Designing a nanobody against SoxS

The target is the regulatory protein SoxS from Rhodobacterales.

Target sequence, possibly a single domain: MIRKISALLFLWVASATFSTAGTELVMVEEPGCVYCMRWNTEVGPIYPKTPEGQAAPLRRIDLTESLPADLSFRSRPVFTPTFVLMRDGQEVSRIEGYMGDNLFWGMLGMMFEQNSVHRSGG

Starting nanobody, numbered sequentially along the chain: QVQLQESGGGLVQAGGSLRLSCAASGSTSSIFFMGWYRQAPGKEREQVAGIFSSGRIFYADSVKGRFTISRDNDTVYLQMNSLKPEDTAVYYCAALGLGEDGTRLFPLYWGQGTQVTVSS

Folding the sequences together gives this model.
Amino acid sequence: MIRKISALLFLWVASATFSTAGTELVMVEEPGCVYCMRWNTEVGPIYPKTPEGQAAPLRRIDLTESLPADLSFRSRPVFTPTFVLMRDGQEVSRIEGYMGDNLFWGMLGMMFEQNSVHRSGG
Amino acid sequence: QVQLQESGGGLVQAGGSLRLSCAASGSTSSIFFMGWYRQAPGKEREQVAGIFSSGRIFYADSVKGRFTISRDNDTVYLQMNSLKPEDTAVYYCAALGLGEDGTRLFPLYWGQGTQVTVSS
Repeated sequence: MIRKISALLFLWVASATFSTAGTELVMVEEPGCVYCMRWNTEVGPIYPKTPEGQAAPLRRIDLTESLPADLSFRSRPVFTPTFVLMRDGQEVSRIEGYMGDNLFWGMLGMMFEQNSVHRSGG
Repeated sequence: QVQLQESGGGLVQAGGSLRLSCAASGSTSSIFFMGWYRQAPGKEREQVAGIFSSGRIFYADSVKGRFTISRDNDTVYLQMNSLKPEDTAVYYCAALGLGEDGTRLFPLYWGQGTQVTVSS
């Protein structure tokens, strides 16, 4: 009896969520910020479920408090909301303001492309 | 510095058409987004349509199939067909460009607005 060993390697092609260590999207917000509240309603609930949110997990900071010591901004943010792409705590690029979800996703996509942030299906 | 000038607004009957234009002037070489927003009395300013330098286009759900955005150099157009009374608003042109170092996105530039009134 000659048994053909067809090892079907079931490689689970896990959809790799590409999040390079230390890549994050920092949302700079403050109490009473109307456009921050709009982002929180329109984008916030879905962001962590998207390839973008998995590649650059959201971190929130409050502009009225001291900036975290582990983050290096090119300049202190002055607009809320401001979204800062951080790589290993270093500012790479930023989006200042929020004027609707369509513009936000378009700008985020361009920022990720320009800065080699990998995302599945992107 | 970018300056935006809208034109083409006016009064039109429901079911009619209008074509809005927005001409950008000044430091326009860094513009990578132009689009249209609108604001009705007592309401917040909302997205209508936008076009990126990549050619990517978006529309608000309320205008899909009726409005068409296009761009020719530093001028963006909004063709508005099958107009409804709920389209009545001040329409604002918006533009976005890269910052001085090419890594920082600046806030939107805004036009002065053009009134669109759709009578029933």

All structures and binding outcomes here are computed predictions rather than measurements.

Variant 1. Problem: Do Phe33Leu, Phe52Tyr and Leu96His, one in each binding loop (CDR), make the starting nanobody hold SoxS more firmly? Solution: No, predicted binding is far weaker. The original side chains cover a largely nonpolar stretch of target helix: Phe33 meets its Leu103, Phe52 its Leu103 and Gly106, and Leu96 its Met107. Added polarity may suit that surface poorly, but the variant has no reliable bound structure to inspect.

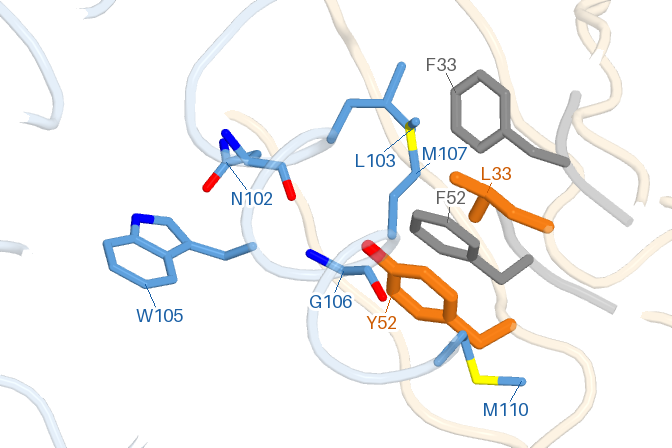
Phe52Tyr and Phe33Leu near target Leu103, Gly106 and Met107, with old side chains gray, new ones orange and target residues blue. In every panel, a dashed line is a polar contact in that particular model; some don't hold up in repeat predictions, and the text doesn't count them.

Variant 2. Problem: If Glu100Thr, Gly102Pro and Leu105Gln are adopted in CDR3, are they worth keeping? Solution: Yes, predicted binding improves, and this becomes the current lead. Pro102 gains a backbone hydrogen bond to target Arg74. Gln105 hydrogen-bonds to target Ser93, giving up leucine's backbone bond to target Arg94 and its packing against Ile95 and Met107. The nanobody shifts, and its Phe106 takes over those nonpolar partners. Position 100 makes no lasting contact either way. Proline may help by stiffening the loop, though no mutation is tested separately.

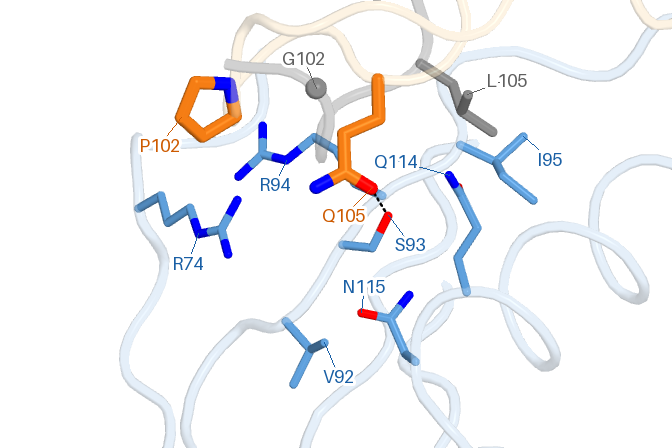
Leu105Gln and Gly102Pro beside target Arg74, Ser93, Arg94 and Ile95.

Variant 3. Problem: Would a variant with Phe58Ser in CDR2 and Pro102Val in CDR3 beat the current lead? Solution: Probably not; it is predicted to fall far short. In the lead, Phe58 rests against target Asn102 and the Pro102 backbone bonds to target Arg74. The variant cannot be placed with confidence, perhaps because it sheds both a broad ring and a restraint on the loop.

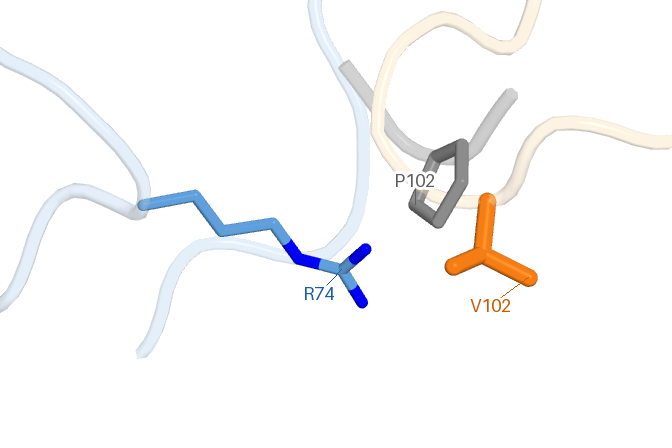
Pro102Val next to target Arg74.

Variant 4. Problem: Do Phe106Gln and Leu108Met in CDR3 leave SoxS more firmly bound? Solution: No, about as firmly in the model, so the lead stays. Gln106 abandons phenylalanine's contacts with target Ile95, Met107, Met110 and Met111, while Met108 settles against target Met99, which leucine only grazes. The nanobody moves, losing hydrogen bonds to target Arg74 and Ser93, but its Gln47 regains bonds to the target backbone at Asn102 and Leu103. Gains and losses may cancel.

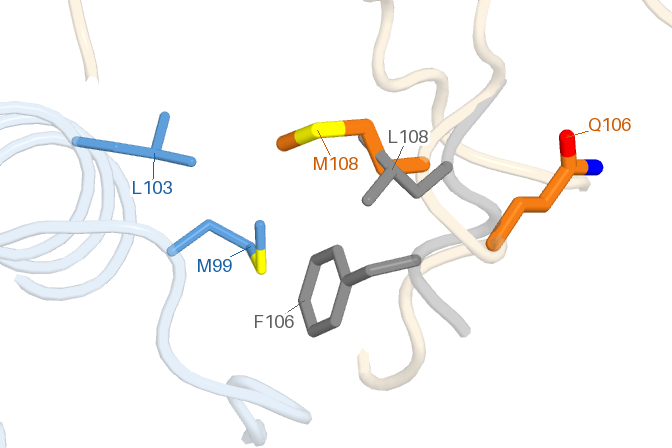
Phe106Gln and Leu108Met with target Met99 and Leu103, the old binder overlaid on the new pose.

Variant 5. Problem: Are Phe52Trp in CDR2 and Phe106Leu in CDR3 worth adopting? Solution: No, predicted binding declines sharply. No dependable complex emerges, so the explanation is tentative: tryptophan may fit poorly where Phe52 meets target Leu103 and Gly106, while leucine offers less surface to the target's methionine-rich patch.

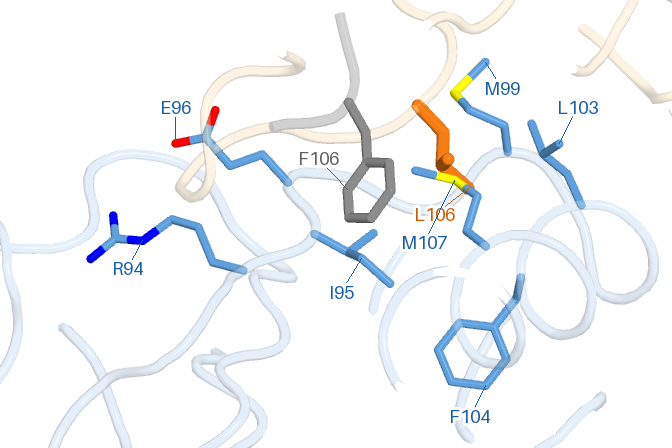
Phe106Leu overlaid on the earlier design's pose, with target Ile95, Met99, Leu103 and Met107.

Variant 6. Problem: Assuming a variant with Phe58Tyr and Phe106Trp is built, would it outperform the lead? Solution: Probably not; it is expected to bind less well. Both larger rings keep their target partners, Asn102 for Tyr58 and the patch around Ile95 and Met107 for Trp106. However, binder Leu98 loses touch with target Met110, suggesting that extra bulk disturbs nearby packing.

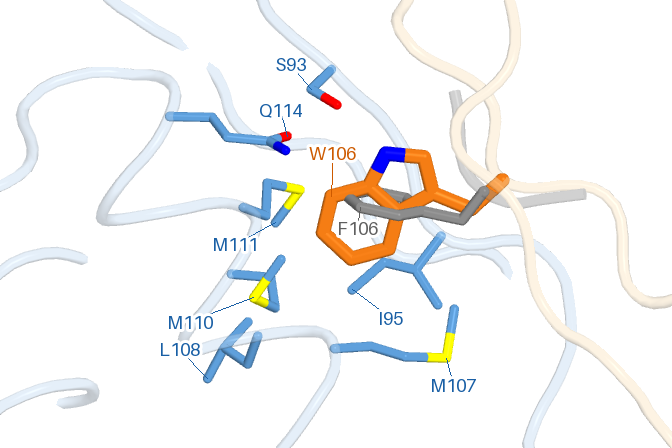
Phe106Trp among target Ile95, Met107, Met110 and Met111.

Variant 7. Problem: Is SoxS held more firmly with Phe58Ala in CDR2 plus Leu98Ser and Leu108Met in CDR3? Solution: No, the predicted hold is much weaker, and the binding arrangement is uncertain. In the lead, Phe58 lies against target Asn102 and Leu98 against target Met110. Shortening both plausibly removes packing that a methionine near target Met99 cannot replace.

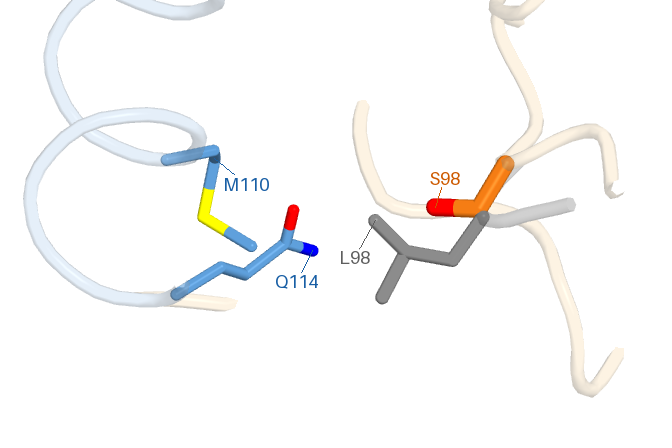
Leu98Ser near target Met110 and Gln114.

Variant 8. Problem: Would Phe33Leu, Phe52Ser and Leu96Ser be worth keeping? Solution: No, modelled binding drops steeply. All three original side chains converge on target Leu103. Smaller replacements, two of them polar, would probably leave that greasy residue poorly covered, although the model settles on no trustworthy structure.

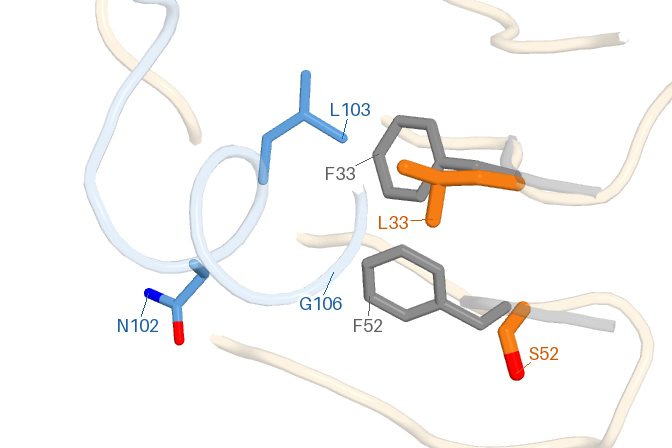
Phe33Leu and Phe52Ser overlaid on the earlier design's pose, with target Asn102, Leu103 and Gly106.

Variant 9. Problem: Would combining Phe58Tyr, Pro102Gly and Gln105Pro beat the current lead? Solution: Probably not; the prediction puts it far behind. Tyr58 stays on target Asn102, but Gly102 merely brushes target Arg74, and Pro105 trades the hydrogen bond with target Ser93 for packing against Arg94. Binder Arg104 gains a salt bridge to target Glu96, while framework Gln47 loses its bond to target Asp101. A floppier loop and lost hydrogen bonds may outweigh the gains.

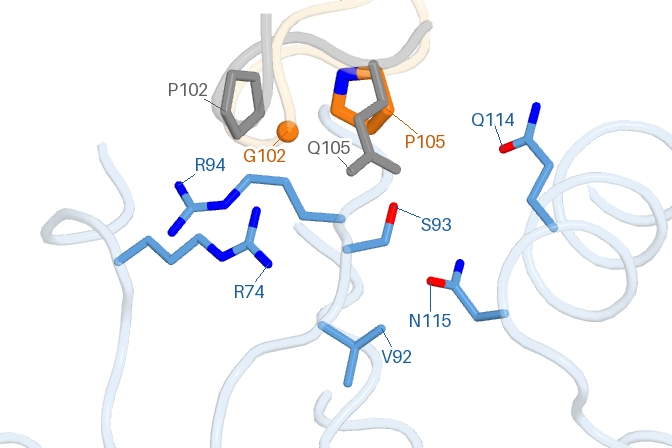
Gln105Pro and Pro102Gly beside target Arg74, Ser93 and Arg94.

Variant 10. Problem: Do Phe52Leu and Phe106Met tighten the grip on SoxS? Solution: No, the computed grip is far looser, with no convincing placement. Both replacements remain hydrophobic, so greasiness alone seems insufficient. The flat rings may fit better, Phe52 over target Leu103 and Gly106 and Phe106 against the target's methionines.

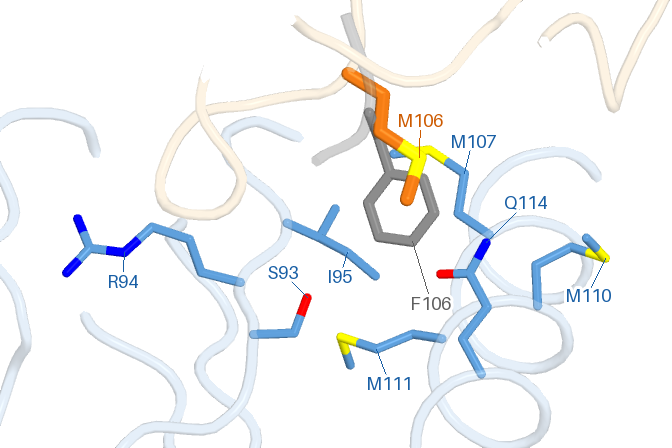
Phe106Met with target Ile95, Met107, Met110 and Met111.

Variant 11. Problem: If Leu98Tyr is adopted alone in CDR3, is it worth keeping? Solution: No, predicted binding declines. Tyrosine retains leucine's contact with target Met110 and also reaches Gln114. Other contacts appear too, including a salt bridge from binder Arg104 to target Glu96. These gains do not explain the decline.

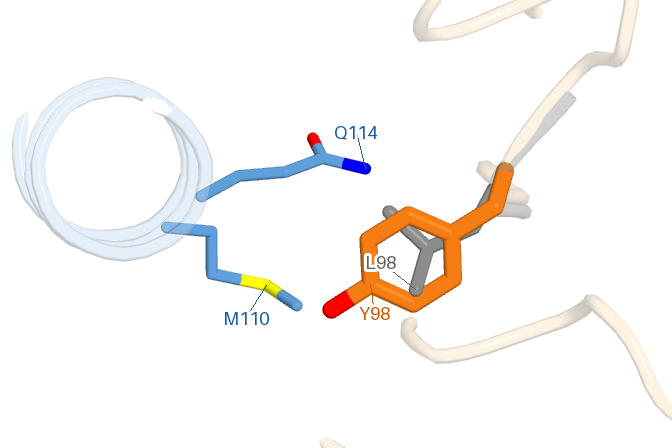
Leu98Tyr beside target Met110 and Gln114.

Variant 12. Problem: Would a variant carrying just Phe58Ala and Leu108Met overtake the lead? Solution: Probably not; it is predicted to bind far worse, and its position on SoxS is unresolved. Because Met108 appears without a net penalty in variant 4, the likelier cause is removing the binder ring that covers target Asn102.

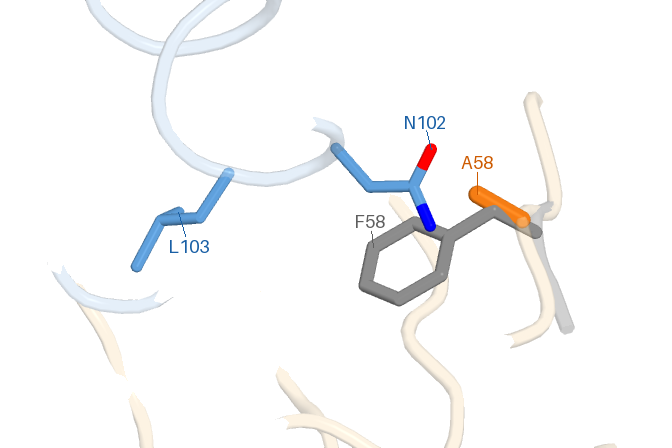
Phe58Ala near target Asn102 and Leu103.

Variant 13. Problem: Do Phe52Tyr, Phe58Tyr and Leu108Arg leave the target more firmly bound? Solution: No, less firmly, according to the model. Tyr52 hydrogen-bonds to the target backbone at Asn102 and Leu103 but leaves Gly106. Tyr58 keeps target Asn102, and Arg108 lies along target Met99 and bonds to the Glu96 backbone. Binder Gln47 again loses target Asp101. The new bonds may not repay that loss and the cost of stripping water from polar groups.

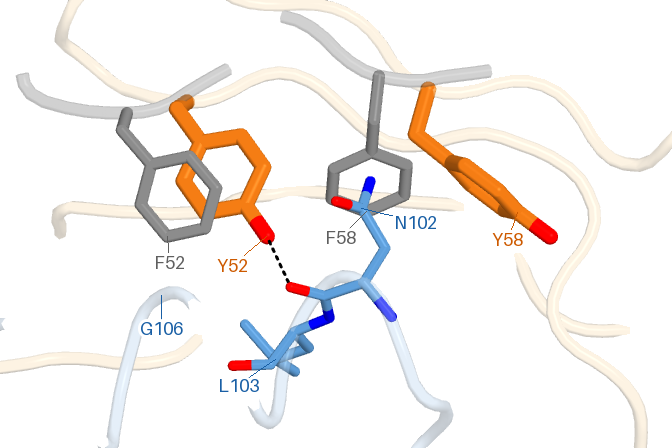
Phe52Tyr and Phe58Tyr with target Asn102, Leu103 and Gly106.

Variant 14. Problem: Do Phe52Glu, Leu98His and Phe106Leu earn a place in the design? Solution: No, expected binding falls dramatically. Glutamate brings a charge to the site facing target Leu103, histidine adds polarity by target Met110, and leucine removes a ring from the methionine patch. Any of these could hurt, and there is no credible bound structure to distinguish them.

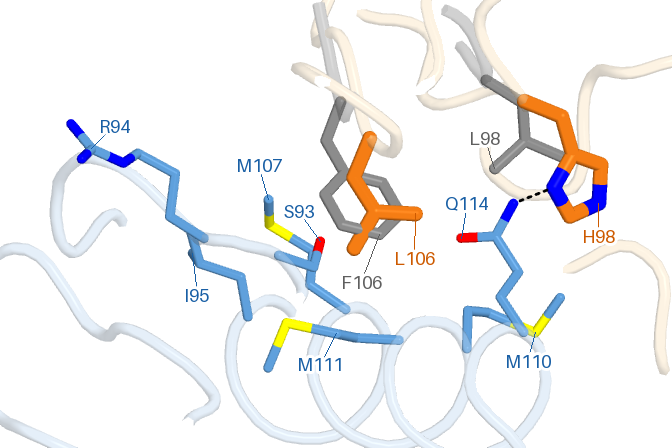
Phe106Leu and Leu98His near target Ile95, Met107, Met110 and Gln114.

Variant 15. Problem: Assuming Leu96Ala is built into CDR3, would it beat the current lead? Solution: Most likely, yes; predicted binding is far better, and it becomes the lead. Leucine presses against target Leu103 and Met107, whereas alanine only skims Leu103. Binder Phe32 and Leu108 now reach target Met107, and binder Gln47 bonds to target Asn102, although Phe106 lets go of target Ile95. This lone mutation earns the credit, probably by making room for its neighbours to settle.

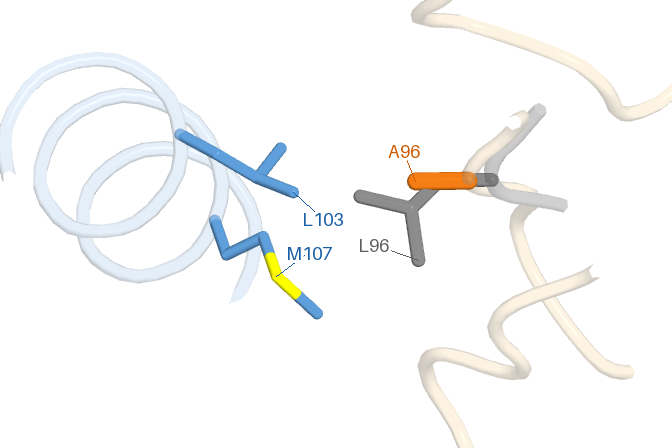
Leu96Ala beside target Leu103 and Met107.

Variant 16. Problem: Do Phe33Tyr, Phe52Trp and Thr103Gln, spread across the three loops, secure SoxS more firmly? Solution: No, predicted binding is much weaker. Both new rings still meet target Leu103, Trp52 keeps target Gly106, and Gln103 makes fuller contact with target Arg74 than threonine does. The visible loss is the bond from binder Gln47 to target Asp101, which may only partly explain so large a drop.

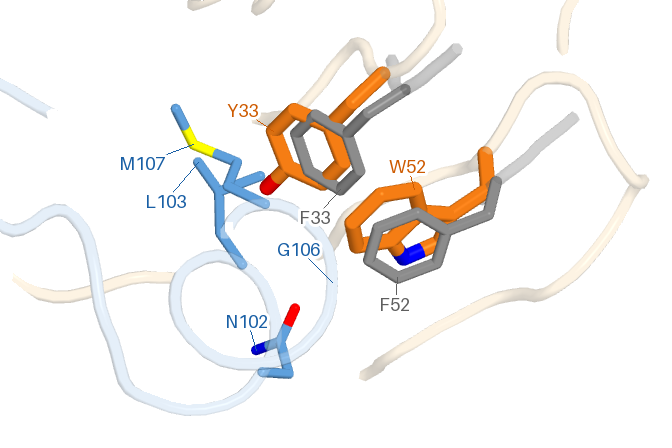
Phe52Trp and Phe33Tyr around target Asn102, Leu103, Gly106 and Met107.

Variant 17. Problem: If Gln105Pro and Phe106Tyr are adopted in CDR3, are they worth keeping? Solution: Yes, predicted binding improves, and both join the lead. Pro105 exchanges the bond to target Ser93 for packing against Arg94. Tyr106 keeps target Met107, Met110 and Met111, recovers Ile95 and hydrogen-bonds to Gln114. Tyrosine seems suited to a greasy patch with a polar rim, but neither mutation is isolated, and Pro105 also appears in the much weaker variant 9.

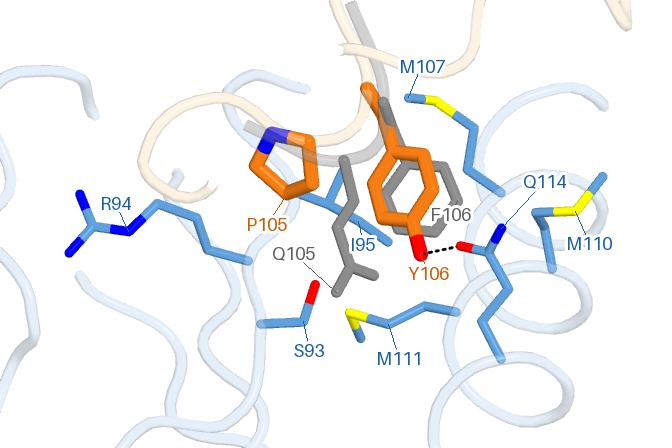
Phe106Tyr and Gln105Pro with target Arg94, Ile95, Met107 and Gln114.

The best design overall is variant 17, predicted to bind far better than the starting nanobody. Relative to that start, it carries Leu96Ala, Glu100Thr, Gly102Pro, Leu105Pro and Phe106Tyr.

Final sequence: QVQLQESGGGLVQAGGSLRLSCAASGSTSSIFFMGWYRQAPGKEREQVAGIFSSGRIFYADSVKGRFTISRDNDTVYLQMNSLKPEDTAVYYCAAAGLGTDPTRPYPLYWGQGTQVTVSS

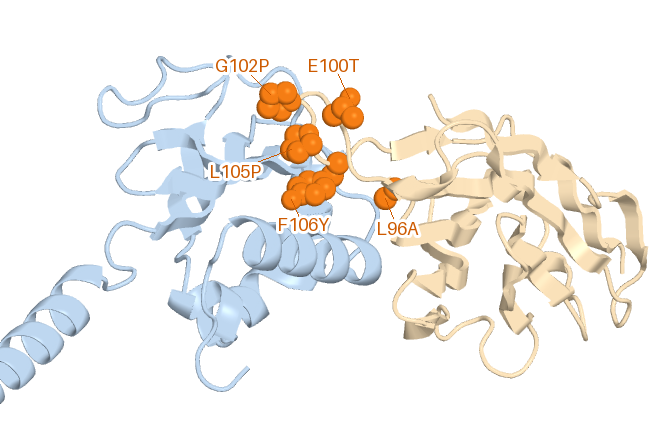
The final complex, with SoxS pale blue, the nanobody pale orange and side chains that differ from the start as orange spheres.

What does SoxS want from a binder? The predictions favor nonpolar cover for its helix from Leu103 to Met111, supplied by binder Phe32, Phe33, Phe52, Leu98, Tyr106 and Leu108, with a small alanine at 96. They also favor Phe58 against target Asn102, and prolines at binder positions 102 and 105 beside target Arg74 and Arg94. Around this core, framework Tyr37 and Trp110 meet target Met99, binder Gln47 hydrogen-bonds to target Asp101 and Asn102, and binder Glu44 and Arg104 form salt bridges with target Arg38 and Glu96, respectively.

The predictions disfavor leucine's bulk at binder position 96, tyrosine at 98, and changes that cost Gln47 its bond to target Asp101. Every variant replacing binder Phe33, Phe52 or Phe58 also fares worse, even with another aromatic ring, though each carries other mutations too. Overall, a close fit appears to matter more than added bulk or extra contacts.